# Varying a minibinder against ribosomal protein S17

The target is 30S ribosomal protein S17 from a Thermoproteota archaeon.

Target sequence: MSSAERPKYEVKVIRLERAVRTRKEVKEKVKEMLGSSVVRKFSKDAVDCPVLGKRVSFVECYVCPNFIRRFKGVVHCRGEPISSSEE

Starting binder: SLLFAKRIARILFRAHARAMAKGKLSAKEIGIEHGRFVLKNIRPKMSDREFYILKMLLNAALILATDAHRKEPGNKRYRNMEAYLQTVIDILDQ

Predicted structure:
Amino acid sequence: MSSAERPKYEVKVIRLERAVRTRKEVKEKVKEMLGSSVVRKFSKDAVDCPVLGKRVSFVECYVCPNFIRRFKGVVHCRGEPISSSEE
Amino acid sequence: SLLFAKRIARILFRAHARAMAKGKLSAKEIGIEHGRFVLKNIRPKMSDREFYILKMLLNAALILATDAHRKEPGNKRYRNMEAYLQTVIDILDQ
Repeated sequence: MSSAERPKYEVKVIRLERAVRTRKEVKEKVKEMLGSSVVRKFSKDAVDCPVLGKRVSFVECYVCPNFIRRFKGVVHCRGEPISSSEE
Repeated sequence: SLLFAKRIARILFRAHARAMAKGKLSAKEIGIEHGRFVLKNIRPKMSDREFYILKMLLNAALILATDAHRKEPGNKRYRNMEAYLQTVIDILDQ
């Protein structure tokens, strides 16, 4: 049954020719979780983030509290305001 | 913690492989069984953050399985892994 959390936004993943910049802290966090090869595989993926109003790397989007899932090239996003909390 | 969520994900991947090898249930049926097991027996022992991380790990695995299935459409192992992961994630998202 489709009782999964309903996204506010469905954002297409864009494959770029060059790696997208990702903050070092975020990259290391995802590397610890998934390994270097997986981070590298995601490194050219970006999304046009509707909450921030700018393009961000998929790796940054993946660790965002708004990330619900990515399936068949689309990110399901909660669309909540981004908190500046460091927790 | 990240370690606890990783341990649970690893247990699920191993359990999936064993269940598929027995050949008695479909990938979807196994996903339902494992998803319900997590919610009933594991979720109460996980913090909200640990459960979130578990779902992140499963989502990453789904991205990889979907990509592998697209590259090798005739490979039933990738199709079965995709079906399993979609089912587990759907149940955990309830």

Every structure and outcome here is a computed prediction, with no lab measurement behind it.

## Round 1: arginine in place of Ile63

Q: Is arginine in place of the binder's Ile63 predicted to improve on the starting design, our first baseline?

A: No, it is a large step backward. Ile63, on helix 3, nestles against the target's Phe42, Phe58 and Arg70. With arginine, no reliable bound arrangement emerges, probably because a long, charged side chain suits this greasy pocket poorly.

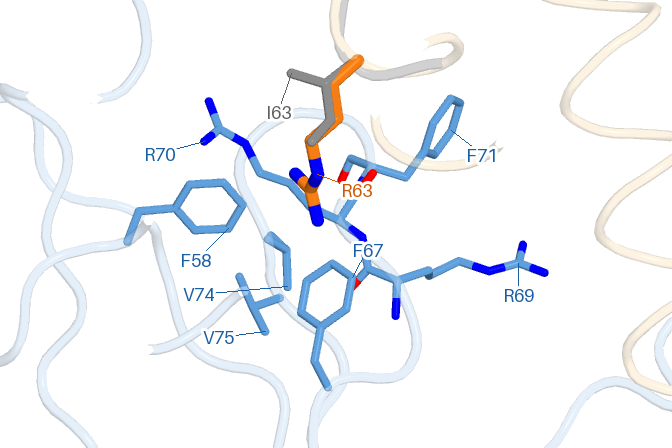
Arginine (orange) in place of Ile63 (gray), overlaid on the earlier pose, with target residues including Phe58 and Arg70 in blue. Each close-up shows one of several predicted models, with close polar atoms joined by dashes; the text follows the consensus of the predictions, so the two can differ.

## Round 2: leucine in place of Met56

Q: Which way does predicted affinity move with leucine in place of Met56?

A: Upward, making this the new baseline. The helix 3 position keeps its contacts with target Met33 and Tyr62, including a backbone hydrogen bond to the latter, and trades Val63 for Phe67. Leucine is less flexible than methionine and may settle more readily here.

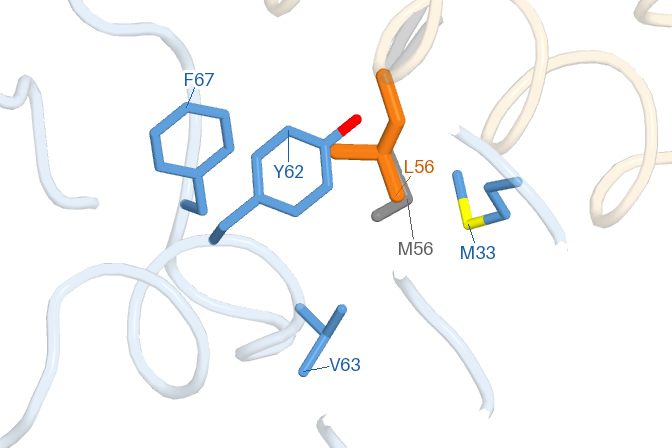
Leucine in place of Met56, beside target Met33, Tyr62, Val63 and Phe67.

## Round 3: phenylalanine in place of Leu2, isoleucine in place of Leu56

Q: Does this pair help predicted binding, hurt it, or leave it alone?

A: It hurts badly. On helix 1, Phe2 keeps target Met33 but loses Glu32, and the binder's Lys6 lets go of both. Ile56 gives up target Phe67 for Leu34 and Val63. Either change could be responsible.

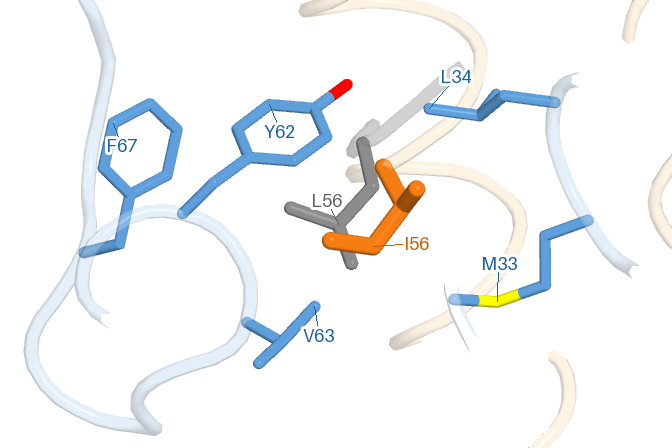
Isoleucine in place of Leu56, with target Met33, Leu34, Tyr62, Val63 and Phe67.

## Round 4: methionine in place of Tyr52, tryptophan in place of Ile63

Q: Would these helix 3 changes make the binder better?

A: Probably not; it looks far worse and cannot be placed with confidence. In the baseline, Tyr52 hydrogen-bonds to the backbone of target Val63, which methionine's side chain cannot do. Tryptophan may also overfill the pocket that holds Ile63.

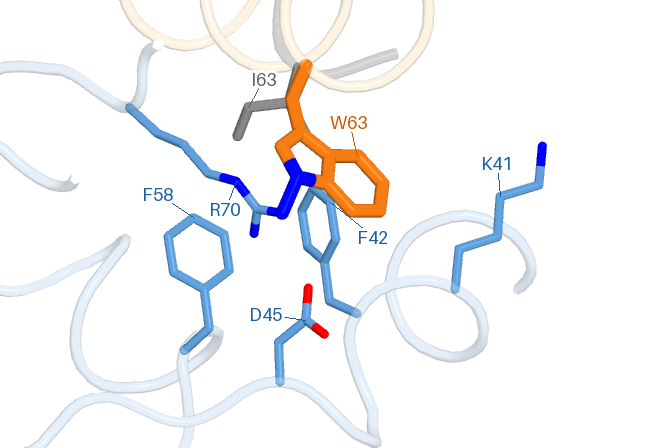
Tryptophan in place of Ile63, near target Phe42, Phe58 and Arg70.

## Round 5: leucine in place of Asn59, tyrosine in place of Leu64

Q: True or false: these helix 3 changes boost predicted affinity.

A: False; it drops steeply, and the binding mode becomes uncertain. Asn59 hydrogen-bonds to the target backbone at Ile68 and Arg70, while Leu64 rests on target Val38. Leucine lacks the amide for those bonds, and tyrosine may be too bulky, but their effects cannot be separated.

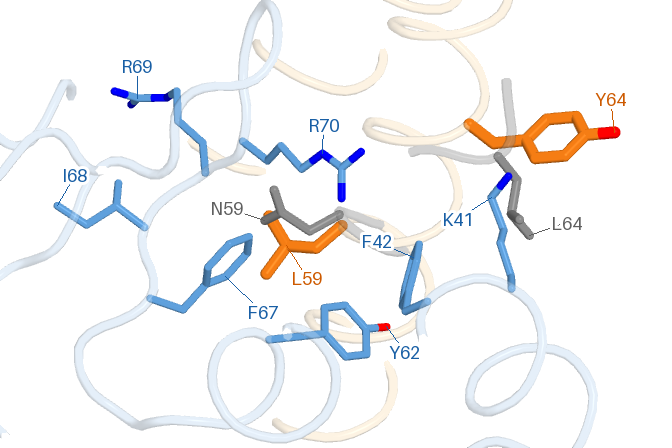
Leucine in place of Asn59 and tyrosine in place of Leu64, with target Lys41, Ile68 and Arg70.

## Round 6: isoleucine in place of Leu56, valine in place of Ala60

Q: Is this variant predicted to beat the baseline?

A: No, it falls far behind, without a dependable pose. Leu56 and Ala60 sit a helical turn apart against target Tyr62, and Ala60 also meets target Leu34. Both replacements branch close to the backbone, which may crowd this stretch or strain the helix.

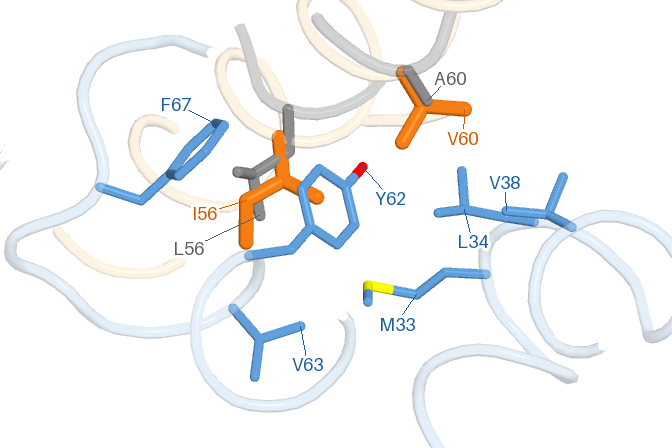
Isoleucine in place of Leu56 and valine in place of Ala60, near target Met33, Leu34 and Tyr62.

## Round 7: glutamate in place of Ala60 and of Asp93

Q: Where does modelled affinity go with these glutamates?

A: Sharply downward, and no convincing complex forms. Glu60 would push a charge toward the target's Leu34 and Tyr62. On helix 4, Asp93 already lies near target Glu5, and glutamate keeps that like charge. Either could contribute.

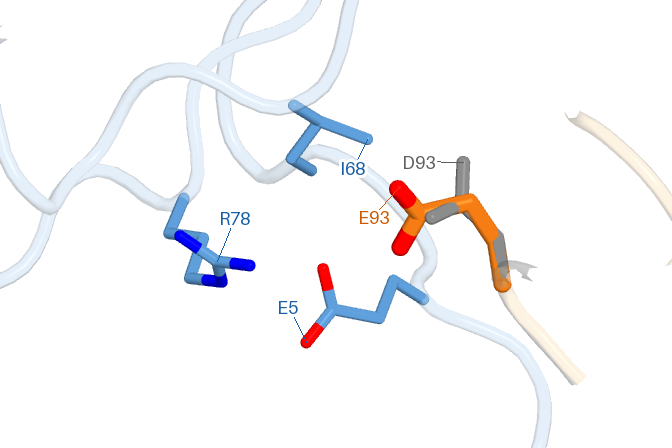
Glutamate in place of Asp93, overlaid on the earlier pose, with target Glu5, Ile68 and Arg78.

## Round 8: leucine in place of Lys6

Q: How does leucine in place of Lys6 rate in the prediction: helpful, harmful or neutral?

A: Neutral, so the baseline stands. Lys6, on helix 1, hydrogen-bonds to the backbone of target Glu32 and leans on Met33, whereas leucine only grazes Met33. Those contacts appear to be dispensable.

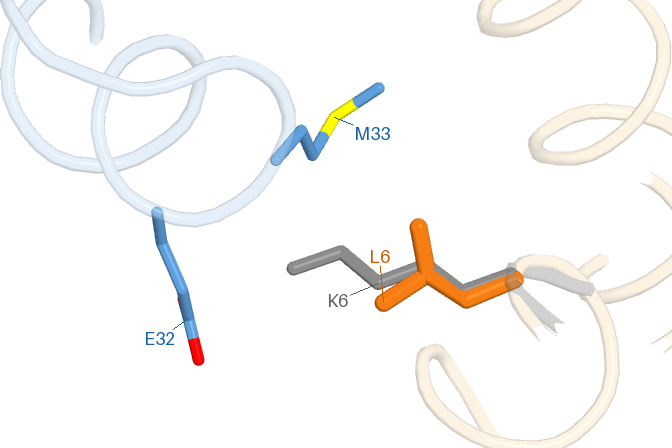
Leucine in place of Lys6, beside target Glu32 and Met33.

## Round 9: glutamate in place of Ile63

Q: Would glutamate in place of Ile63 improve the binder?

A: Probably not; it looks much worse, and its placement is unresolved. A negative charge might seem a match for target Arg70, but burying it beside Phe42 and Phe58 likely costs more than any pairing returns.

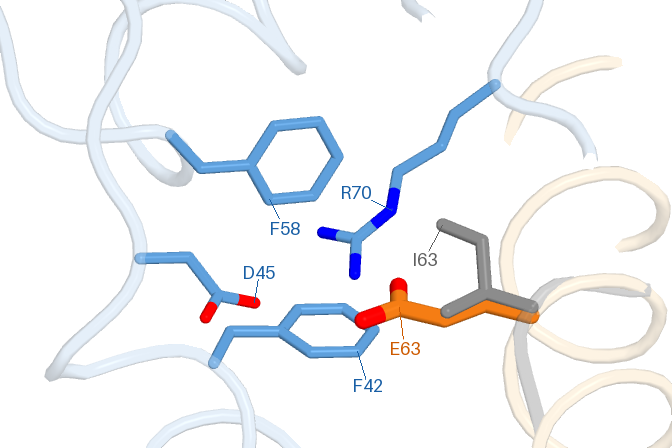
Glutamate in place of Ile63, overlaid on the earlier pose, with target Phe42, Asp45, Phe58 and Arg70.

## Round 10: serine in place of Ala60

Q: True or false: serine in place of Ala60 raises computed affinity.

A: False; it falls a long way. Ser60 makes a backbone hydrogen bond to target Tyr62 but loses alanine's packing against Leu34 and Tyr62. Helix 1 also sheds contacts with target Glu32 and Met33. Even a small hydroxyl seems unwelcome in this tight, nonpolar spot.

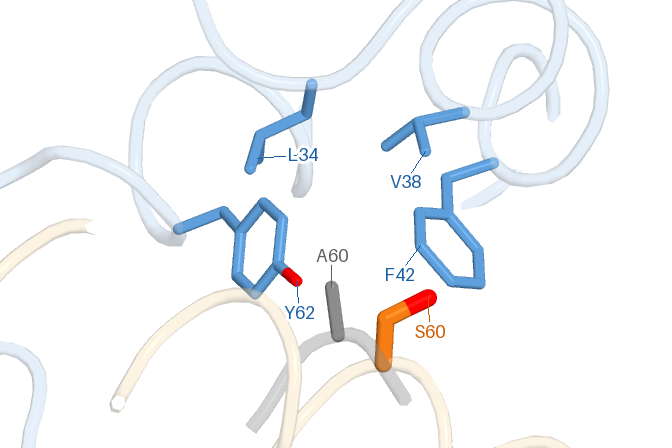
Serine in place of Ala60, among target Leu34, Val38, Phe42 and Tyr62.

## Round 11: lysine in place of Tyr52, alanine in place of Leu57

Q: Are these helix 3 changes expected to improve on the baseline?

A: No, they are a major setback. Lys52 loses tyrosine's hydrogen bond to the backbone of target Val63. Ala57 gives up target Met33 and only brushes Leu34 and Tyr62. The binder's Asn59 also loses its bond to target Ile68, so several losses may add up.

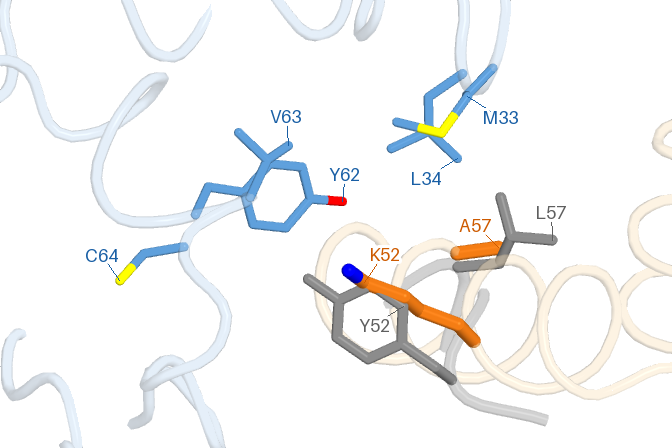
Lysine in place of Tyr52 and alanine in place of Leu57, near target Met33, Tyr62 and Val63.

## Round 12: threonine in place of Ile63

Q: In which direction does threonine in place of Ile63 send predicted affinity?

A: Far downward, leaving no trustworthy pose. Threonine branches like isoleucine but is shorter and polar. Branching alone is apparently not enough for the pocket at target Phe42 and Phe58.

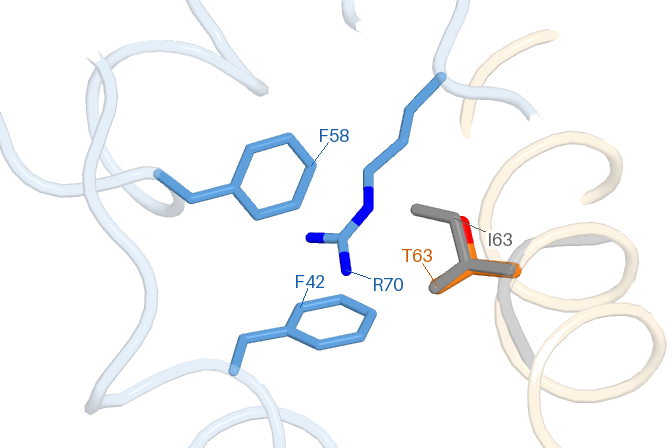
Threonine in place of Ile63, overlaid on the earlier pose, with target Phe42, Phe58 and Arg70.

## Round 13: aspartate in place of Thr66, leucine in place of Asp90

Q: Is this pair predicted to help, hurt or make no difference?

A: It helps, and both changes join the baseline. On helix 4, Leu90 exchanges a salt bridge with target Arg69 for packing against Ala4, Arg69 and Phe71, and the binder's Ile89 now reaches Arg69 too. On helix 3, Asp66 only skims target Lys72, where threonine sat closely. The added nonpolar contact is a plausible cause, though neither change is tested alone.

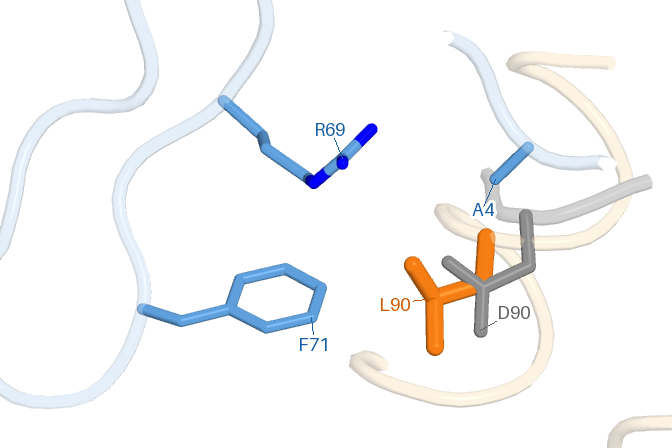
Leucine in place of Asp90, with target Ala4, Arg69 and Phe71.

## Round 14: methionine in place of Leu90

Q: Would methionine in place of Leu90 make a better binder?

A: Probably not; it looks far worse. Methionine retains target Ala4 but loses Arg69 and Phe71, and the binder's Ile89 also slips off Phe71. Both side chains are hydrophobic, which suggests that leucine's shape matters.

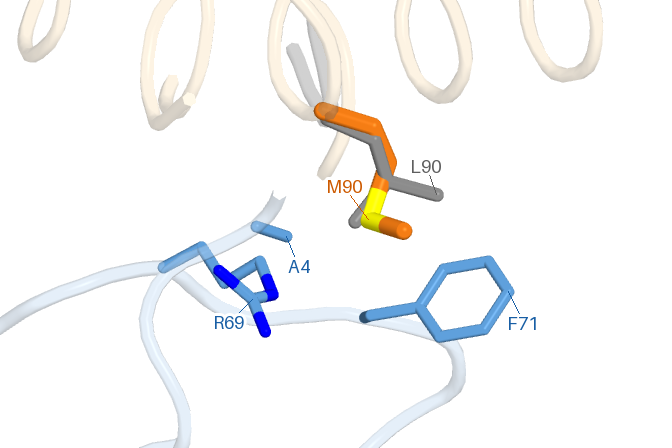
Methionine in place of Leu90, near target Ala4, Arg69 and Phe71.

## Round 15: leucine in place of Asp66, tryptophan in place of Gln86

Q: True or false: this pair strengthens modelled binding.

A: False; it weakens. Leu66 lies against target Phe71 and Lys72, closer than aspartate does, and Trp86 on helix 4 adds target Arg69 to glutamine's contact with Phe71. However, the binder's Ile89 loses Phe71, and contacts shift along helix 3. The larger residues may be displacing their neighbors.

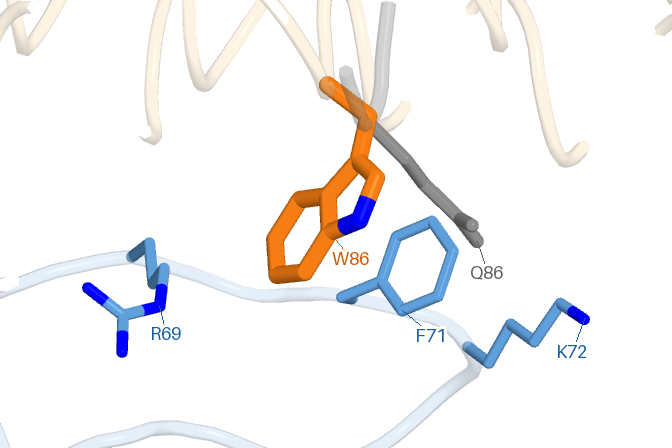
Tryptophan in place of Gln86, beside target Arg69, Phe71 and Lys72.

## Round 16: arginine in place of Gln94

Q: Is arginine in place of Gln94 a predicted improvement on the baseline?

A: No, it is roughly equal and is not kept. Glutamine, at the binder's tip, lightly touches target Ser3, Ala4 and Glu5, while arginine rests on Ser3. Contact between two chain ends, both likely mobile, may count for little.

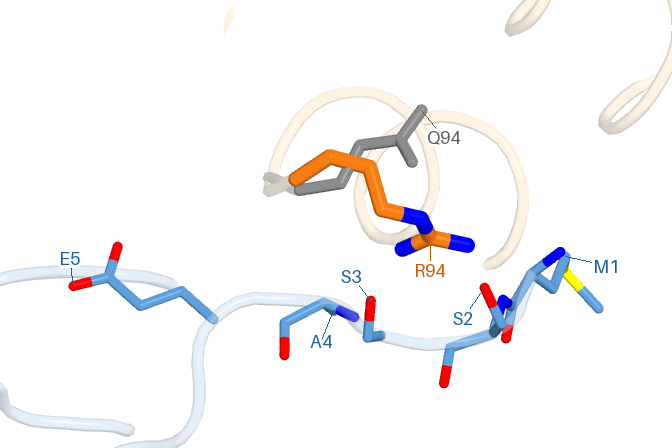
Arginine in place of Gln94, with target Met1 through Glu5.

## Round 17: arginine in place of Tyr52

Q: Which way does computed affinity shift with arginine in place of Tyr52?

A: Upward, and the change is carried forward. In this baseline, Tyr52 makes only glancing contact with target Tyr62 and Val63. Arginine hydrogen-bonds to the target backbone at Cys64 and Phe67, which seems to outweigh repulsion from nearby target Arg78.

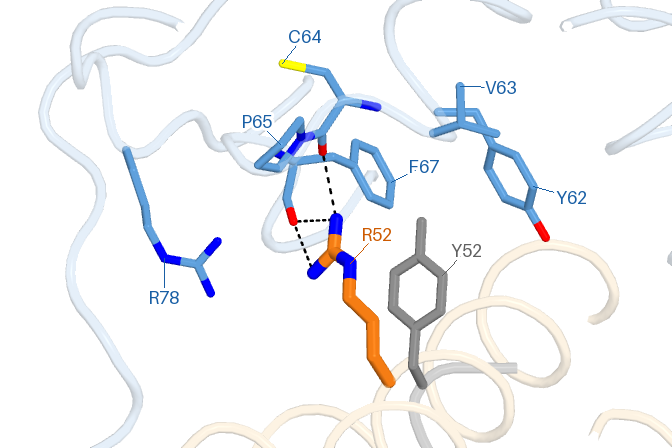
Arginine in place of Tyr52, near target Cys64, Phe67 and Arg78.

## Round 18: threonine in place of Ile53

Q: For predicted binding, is threonine in place of Ile53 helpful, harmful or neutral?

A: Neutral, so Ile53 stays. Either side chain at this helix 3 position scarcely reaches target Met33, which may be why polarity is tolerated. The binder's Leu57 gains contact with Met33 without evident benefit.

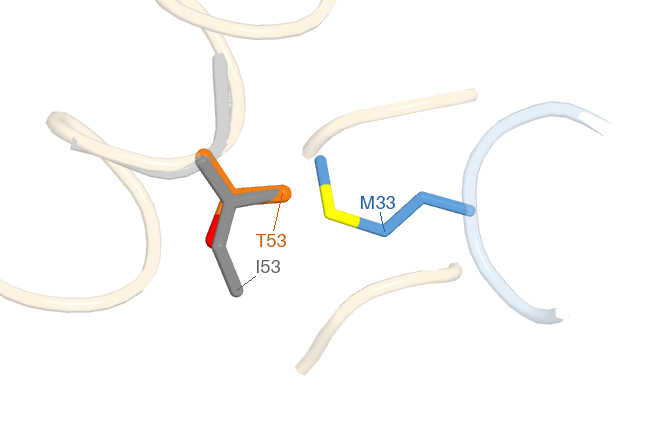
Threonine in place of Ile53, beside target Met33.

## The resulting design

The best design is the round 17 variant, predicted to be far better than the start. It carries arginine in place of Tyr52, leucine in place of Met56, aspartate in place of Thr66 and leucine in place of Asp90.

Final binder: SLLFAKRIARILFRAHARAMAKGKLSAKEIGIEHGRFVLKNIRPKMSDREFRILKLLLNAALILADDAHRKEPGNKRYRNMEAYLQTVILILDQ

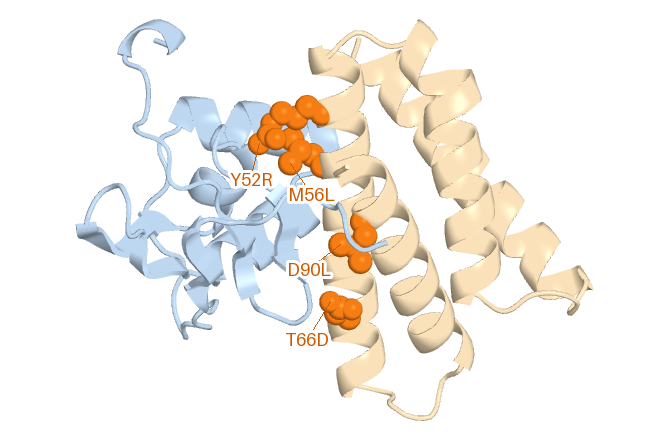
The whole final complex, with the target pale blue, the binder pale orange and the side chains that differ from the start as orange spheres.

## What this target wants from a binder

The predictions favor a closely fitted, nonpolar face on the binder's helix 3: leucine at 56 against target Met33, Tyr62 and Phe67, a small alanine at 60 against target Leu34 and Tyr62, and isoleucine at 63 against target Phe42 and Phe58. On helix 4, they favor leucine at 90, which joins Ile89 in covering target Arg69 and Phe71.

Around that core, the favored design uses polar side chains to reach the target's backbone. Arg52 has the clearest support, since Asn59 and Asp66 are only varied in pairs.

The predictions argue against charge or polarity at binder position 63, serine at 60 and methionine at 90. Bulkier residues at 60 and 63, and isoleucine at 56, also look risky, though most of that evidence comes from paired changes. Positions 6, 53 and 94 each tolerate the one substitution tried, with no predicted gain.